The target was a bacterial DUF6883 domain-containing protein. Its site combined strands and exposed loops with a few helical residues, and presented both nonpolar and charged side chains. No experimental measurements were used; all structures and binding effects were computational predictions.

Target sequence: MKLPRNREAIVPERKITEYLLSESHPVGKAKARYFRALGYSERNASQLKEDLTAIAVTYEVTEMIDTPFGRKYVVDGALATPGGIKARVRTVWIVEAGEDISRFVTAYPREEENRGVESD

Starting antibody Fv: VH: QVQLVQSGAEVKKPGASVKVSCKGSGYTFTKYKIHWVRQAPGQRLEWIGEIIVSRGSTYYNQKFKGRVTLTVDISASTAYMELSSLRSEDTAVYYCAREPPGRELLGAFDVWGQGTLVTVSS VL: DVVMTQSPLSLPVTPGEPASISCRSSQSLFYYEGDNILNWYLQKPGQSPQLLIYGGSNRFSGVPDRFSGSGSGTDFTLKISRVEAEDVGVYYCMQAVLYPLTFGQGTKVEIK

A model of the two together, with the target as the first chain:
């Protein structure tokens, strides 16, 4: 199955600039180091947003997890990164209780056989 | 004012069922979730499950799966918890509690019922 | 299940002195947009639990400002700056980020 309303999935700008690319974010700084090593920065933040959206459109859901605030969906996919490396990532999305549209939660490296799901 | 009032204490034999009621007043009943939590003597609080009042949809702690049923009667502003196949270890005080919608209180329970003692003995 | 571990389990205090209660989770309680889904309750003797702190650090309406919550991720602390006689009871932390919702063991605060 695909992510619900995947063409309309929301990737908030703040999740890109203040989380995934922020080296000062207390939870996200290791992820910022990872995505910057792939060639993402403030200068091409919109490309990271587009690349994550493309994962939501292109790939299928690998896991669904019910939470008190809604249903999380895991979508594993590949990034054709600005640095020229094709990187495997796990993306996590949520449809909050009472809503029908998916919002981006987090993304991180997908190692083979890694089956854990991060909360952010 | 805002209250959750529960039904009275119950004494049951092993193998029986119990149904505890929880009547809400002073607020819009359908906007909240109702949770059920129990406390056996000397033990920690243990979450049983939740019901979204407006939809009747439920999520149960798997520890109780197959034995617990949560329902609501919206017209009576009342939630119910039914626990079947009772055993002596089900002896506890059972609480209902409400959770405000969305992320208003980040999953906290702001109003609790007074508790209902259920005693299971032969 | 997310395991919630409180320490100490028993906390005798002298009125007017500070108290500090630790709560540790087996998994991060961060949720979408950085909220910590960690809530603190007080159960006074013979009463139902009552909400004190939500989201790790937010005082619920009507809770005295001598109560404060701090921490993030897996480590959280409830502090009472000056314990009063009405503060006795059992304090519980609760996580609501993952099913099933789980509580700590409780910390019994009592006057010595």
């Amino acid at each position: 199955m695909k992510l619900p309303r995947n063409r309309e999935a929301i990737v908030p700008e703040r999740k890109i600039t203040e989380y995934l690319l922020s080296e000062s974010h207390p939870v996200g700084k290791a992820k910022a180091r990872y995505f910057r090593a792939l060639g993402y920065s403030e200068r091409n933040a919109s490309q990271l947003k587009e690349d994550l959206t493309a994962i939501a459109v292109t790939y299928e859901v690998t896991e669904m997890i019910d939470t008190p605030f809604g249903r999380k969906y895991v979508v594993d996919g590949a990034l054709a990164t600005p640095g020229g490396i094709k990187a495997r990532v796990r993306t996590v999305w949520i449809v909050e209780a009472g809503e029908d549209i998916s919002r981006f939660v987090t993304a991180y490296p997908r190692e083979e056989e890694n089956r854990g799901v991060e909360s952010d | 004012q805002v209250q959750l009032v529960q039904s009275g204490a119950e004494v049951k034999k092993p193998g029986a069922s119990v149904k505890v009621s929880c009547k809400g007043s002073g607020y819009t009943f359908t906007k909240y979730k109702i949770h059920w939590v129990r406390q056996a003597p000397g033990q920690r609080l243990e979450w049983i499950g939740e019901i979204i009042v407006s939809r009747g949809s439920t999520y149960y702690n798997q520890k109780f799966k197959g034995r617990v049923t949560l329902t609501v009667d919206i017209s009576a502003s009342t939630a119910y918890m039914e626990l079947s196949s009772l055993r002596s270890e089900d002896t506890a005080v059972y609480y209902c509690a409400r959770e405000p919608p969305g992320r208003e209180l980040l999953g906290a329970f702001d109003v609790w019922g007074q508790g209902t003692l259920v005693t299971v003995s032969s | 299940d997310v395991v919630m571990t409180q320490s100490p389990l028993s906390l005798p205090v002298t009125p007017g002195e500070p108290a500090s209660i630790s709560c540790r989770s087996s998994q991060s309680l961060f949720y979408y947009e950085g909220d910590n889904i960690l809530n603190w309750y007080l159960q006074k003797p013979g009463q139902s639990p009552q909400l004190l702190i939500y989201g790790g650090s937010n005082r619920f309406s009507g809770v005295p400002d001598r109560f404060s919550g701090s921490g993030s991720g897996t480590d959280f602390t409830l502090k009472i700056s000056r314990v009063e006689a009405e503060d006795v009871g059992v304090y519980y932390c609760m996580q609501a980020v993952l099913y099933p919702l789980t509580f700590g063991q409780g910390t019994k605060v009592e006057i010595k």

Residues were numbered sequentially along each chain, with antibody residues labelled heavy or light. The starting interface centred on target P68 and F69. Light Y99 and light L101 lay against P68, heavy R103 against F69, and heavy Y59 against nearby target D66. Each variant was ranked against the running best, initially the starting design.

The first step, light Y99L, replaced a CDR-L3 tyrosine that rested on target D66, T67 and P68. It was predicted to be deleterious. The variant could not be placed reliably on the target, but leucine probably covered this stretch less well than an aromatic ring.

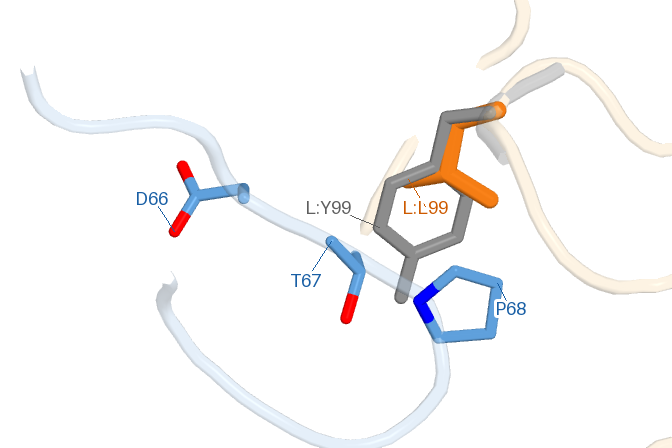
Light Y99L overlaid on the earlier pose beside target D66, T67 and P68, with the old side chain gray, the new one orange and target residues blue. Here and below, any dashes link polar atoms that lie close in one sampled model; only those that persist from model to model count as bonds in the text.

Light I37Y altered a CDR-L1 residue in contact with target F69. Predicted binding was weaker, and no dependable binding mode emerged. The space beside the phenylalanine may have been too small for a second ring.

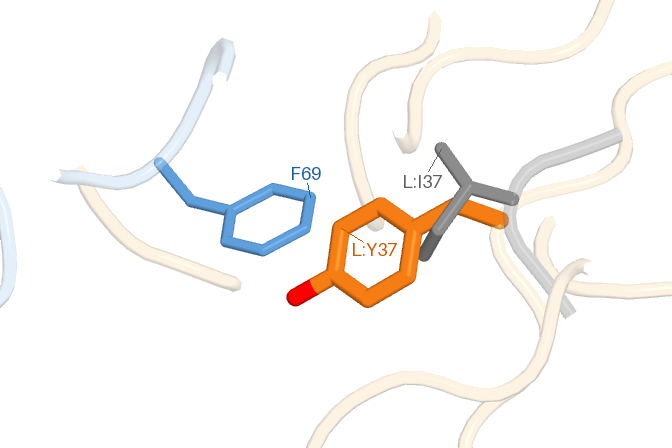
Light I37Y beside target F69.

Heavy K33Q/light I37M changed the same isoleucine together with a CDR-H1 lysine that hydrogen-bonded to the backbone of target P68. The pair was expected to reduce affinity. Its placement was uncertain, and the effects of the two mutations could not be separated.

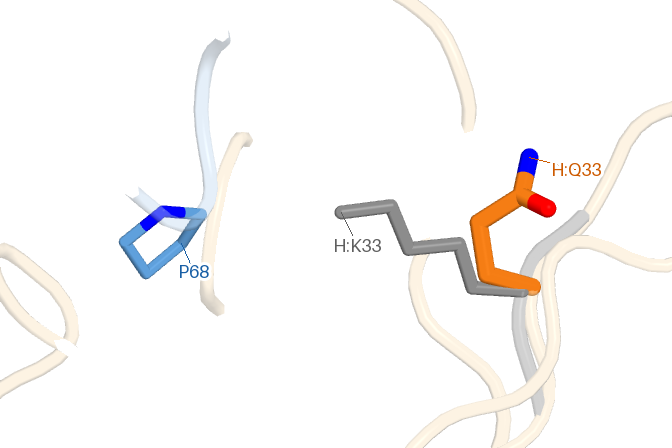
Heavy K33Q overlaid on the earlier pose, with target P68.

Heavy K33Y/R103K again replaced that lysine, along with the CDR-H3 arginine lying against target F69. The result was a predicted loss. The new contacts were unresolved; removal of either the lysine's amino group or the arginine's flat guanidinium group could have contributed.

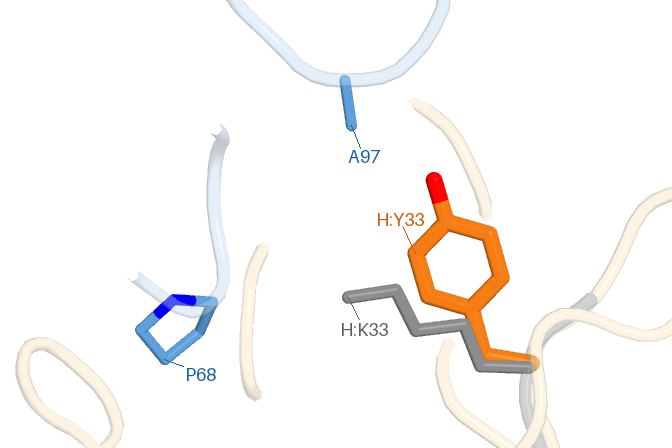
Heavy K33Y overlaid on the earlier pose, with target P68 and A97.

Heavy K33W/R55T paired another substitution of the lysine with one in CDR-H2, where the arginine only grazed target G98. It was predicted to be deleterious and gave no reliable pose. All three variants lacking heavy K33 thus fared worse, consistent with a useful backbone hydrogen bond, although none changed that residue alone.

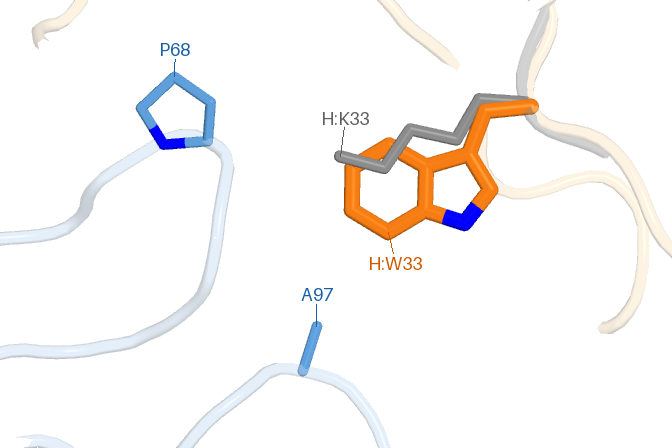
Heavy K33W overlaid on the earlier pose, with target P68 and A97.

Light Y99S put a small polar residue in place of the tyrosine spanning target D66 to P68. Predicted binding was weaker, and the geometry of the complex was uncertain. Since neither leucine nor serine could substitute, nonpolar bulk or a hydroxyl alone seemed insufficient.

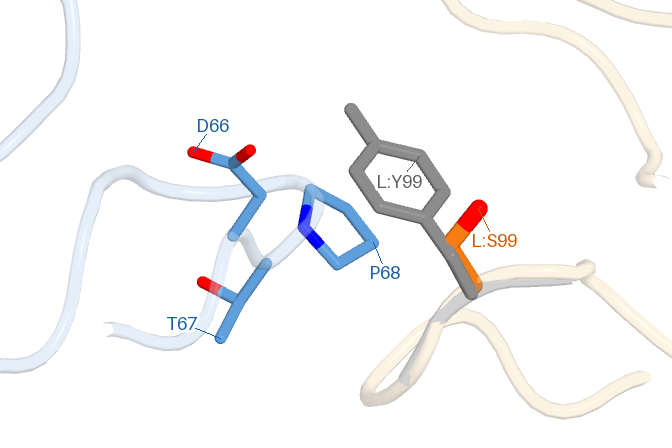
Light Y99S overlaid on the earlier pose, with target D66, T67 and P68.

Heavy S54K/light Y32Q changed a CDR-H2 serine with no persistent target contact and a CDR-L1 tyrosine resting on target V105. This step was predicted to be beneficial, and the variant became the running best. Heavy K54 also lacked a consistent partner, while light Q32 only brushed target K15 and E96. These contacts did not explain the gain or show which mutation produced it.

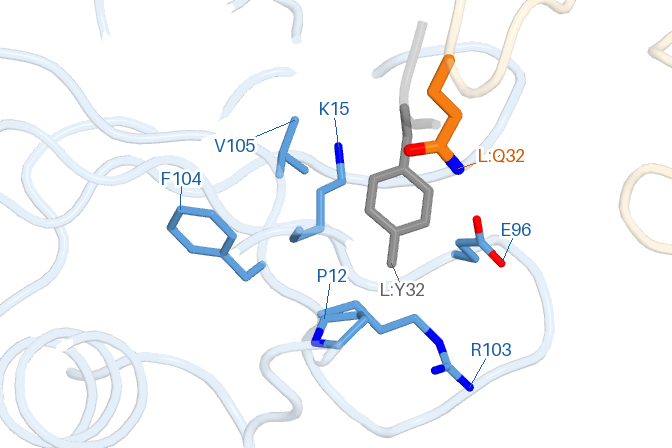
Light Y32Q with target P12, K15, E96, R103, F104 and V105.

Light A96I enlarged a CDR-L3 alanine in marginal contact with target P68 and F69. It was expected to reduce affinity. No trustworthy pose was obtained, but branching close to the backbone may have crowded this part of the interface.

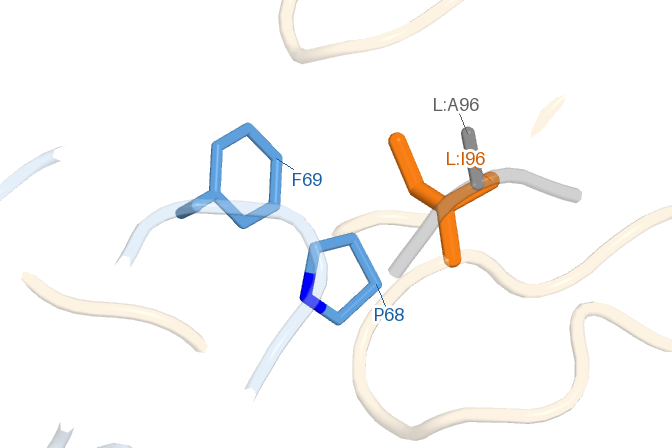
Light A96I beside target P68 and F69.

Light V97Y changed the adjacent valine, which lightly touched target T67 and P68. A predicted loss followed. The variant's orientation was poorly defined, so a poor fit of the larger ring remained only a possibility.

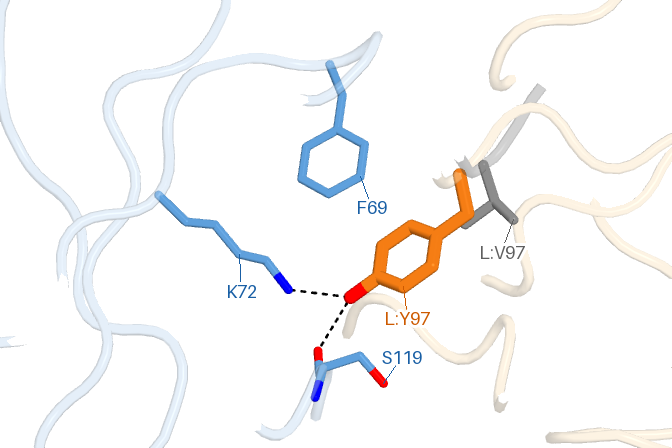
Light V97Y with target F69, K72 and S119.

Heavy P101L replaced a CDR-H3 proline that made no sustained contact with the target. Predicted binding was much stronger, and the mutation was carried forward. The leucine and heavy I52 both settled against target A97, while heavy K54 now lay against target G98 and hydrogen-bonded to its backbone. A hydrogen bond from light Y31 to target E96 was lost. Leucine's longer nonpolar reach, perhaps aided by release of proline's backbone constraint, appeared to let the heavy chain grip a second target loop.

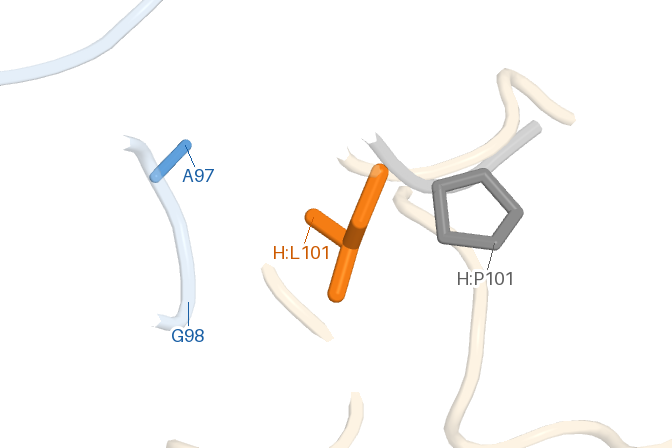
Heavy P101L beside target A97 and G98.

Heavy R55G/L101G removed two side chains. In the running best, the arginine formed a hydrogen bond to the backbone of target G98 and a salt bridge with target D100, and the leucine contacted target A97. The step produced a large predicted loss. Neither glycine engaged the target, and heavy I52 and K54 lost their hold on the same loop, although light Y31 gained contact with target I94. The heavy-chain contacts probably supported one another, but the cost of each mutation was not isolated.

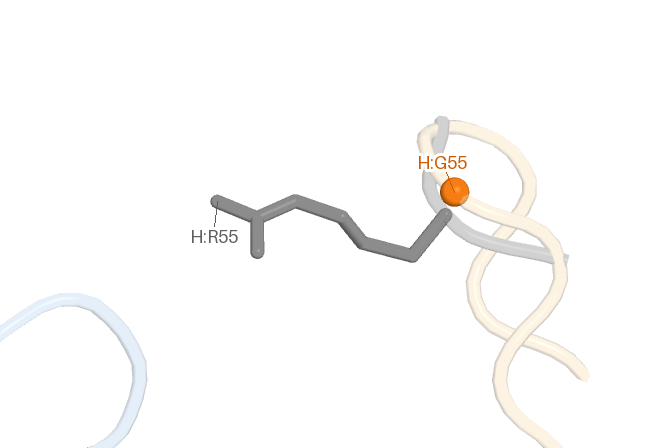
Heavy R55G with the earlier binder overlaid on the new pose and no target residue near enough to draw.

Light Y31D introduced an acidic residue in CDR-L1 where tyrosine had leaned on target F69. It was expected to enhance affinity and was retained in the running best. The aspartate made only slight contact with F69, but light Q32 gained a hydrogen bond to target K72, and light E33 formed salt bridges with target K15 and R103. Light Q32 lost contact with target V105, and the light E33 backbone lost a hydrogen bond to target D120. The benefit was probably indirect, with a less bulky, more negative loop better suited to these basic residues.

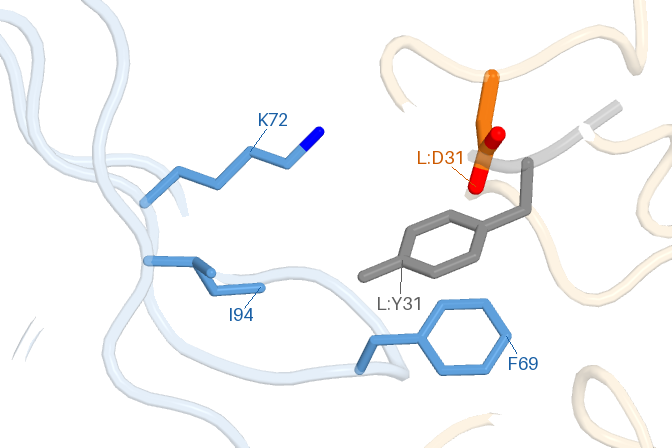
Light Y31D with target F69, K72 and I94.

Light A96W placed tryptophan at the alanine bordering target P68 and F69. It was predicted to be strongly deleterious. The indole reached target P68, but light L101 lost its contact there, and light Y99 lost a hydrogen bond to the backbone of target T67. The rigid ring apparently displaced its neighbours.

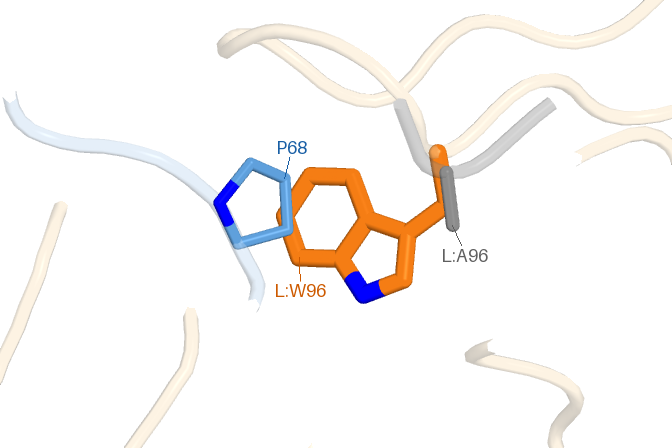
Light A96W beside target P68.

Light A96M substituted methionine for the same alanine at the edge of target P68 and F69. It was predicted to be neutral and was not kept. Methionine rested on target P68 with no accompanying loss of neighbouring contacts. A flexible, unbranched chain seemed to fit where isoleucine and tryptophan did not, without offering an advantage.

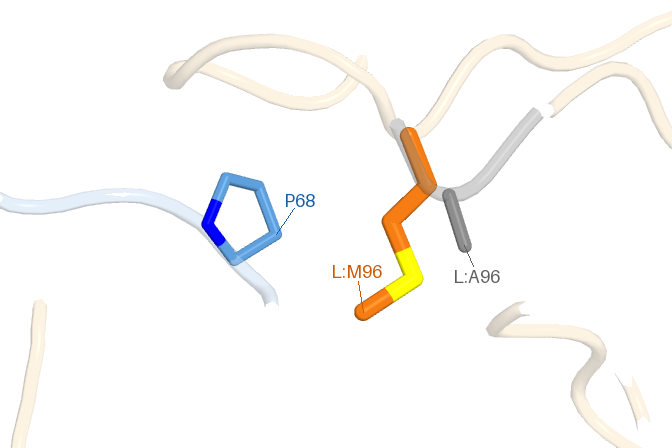
Light A96M beside target P68.

The best design overall carried heavy S54K/P101L and light Y31D/Y32Q. Its predicted binding was much stronger than that of the starting design, and its interface was modelled with confidence.

Final sequence: VH: QVQLVQSGAEVKKPGASVKVSCKGSGYTFTKYKIHWVRQAPGQRLEWIGEIIVKRGSTYYNQKFKGRVTLTVDISASTAYMELSSLRSEDTAVYYCAREPLGRELLGAFDVWGQGTLVTVSS VL: DVVMTQSPLSLPVTPGEPASISCRSSQSLFDQEGDNILNWYLQKPGQSPQLLIYGGSNRFSGVPDRFSGSGSGTDFTLKISRVEAEDVGVYYCMQAVLYPLTFGQGTKVEIK

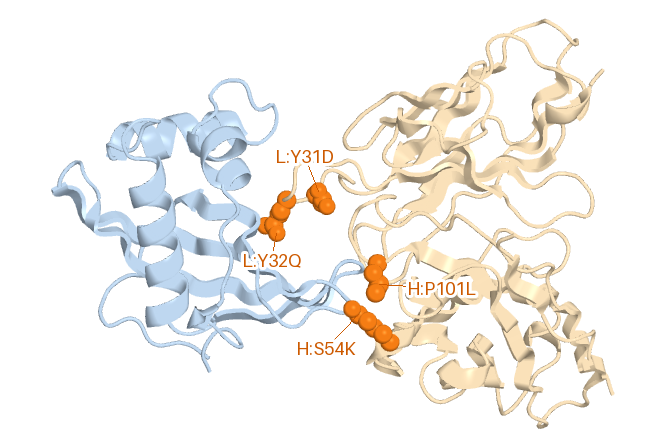
The final complex, with the target pale blue, the binder pale orange and side chains that differ from the start as orange spheres.

Taken together, the predictions favored a binder that engaged three parts of the target. Around target D66 to F69, they favored an aromatic residue at light 99, aliphatic residues at light 37 and 101, and a lysine hydrogen-bond donor at heavy 33, supported by heavy Y59 and R103. At target A97 to D100, they favored nonpolar packing from heavy L101 and I52, with basic side chains at heavy 54 and 55 to meet the backbone and, for the latter, the aspartate. Near target K15, K72 and R103, they favored a polar, acidic CDR-L1 bearing light D31, Q32 and E33, with light F30 remaining on target V27. Changes to avoid were smaller nonaromatic residues at light 99, tyrosine at light 37 or 97, branched or rigid bulk at light 96, paired glycines at heavy 55 and 101 and, less certainly, replacement of heavy K33.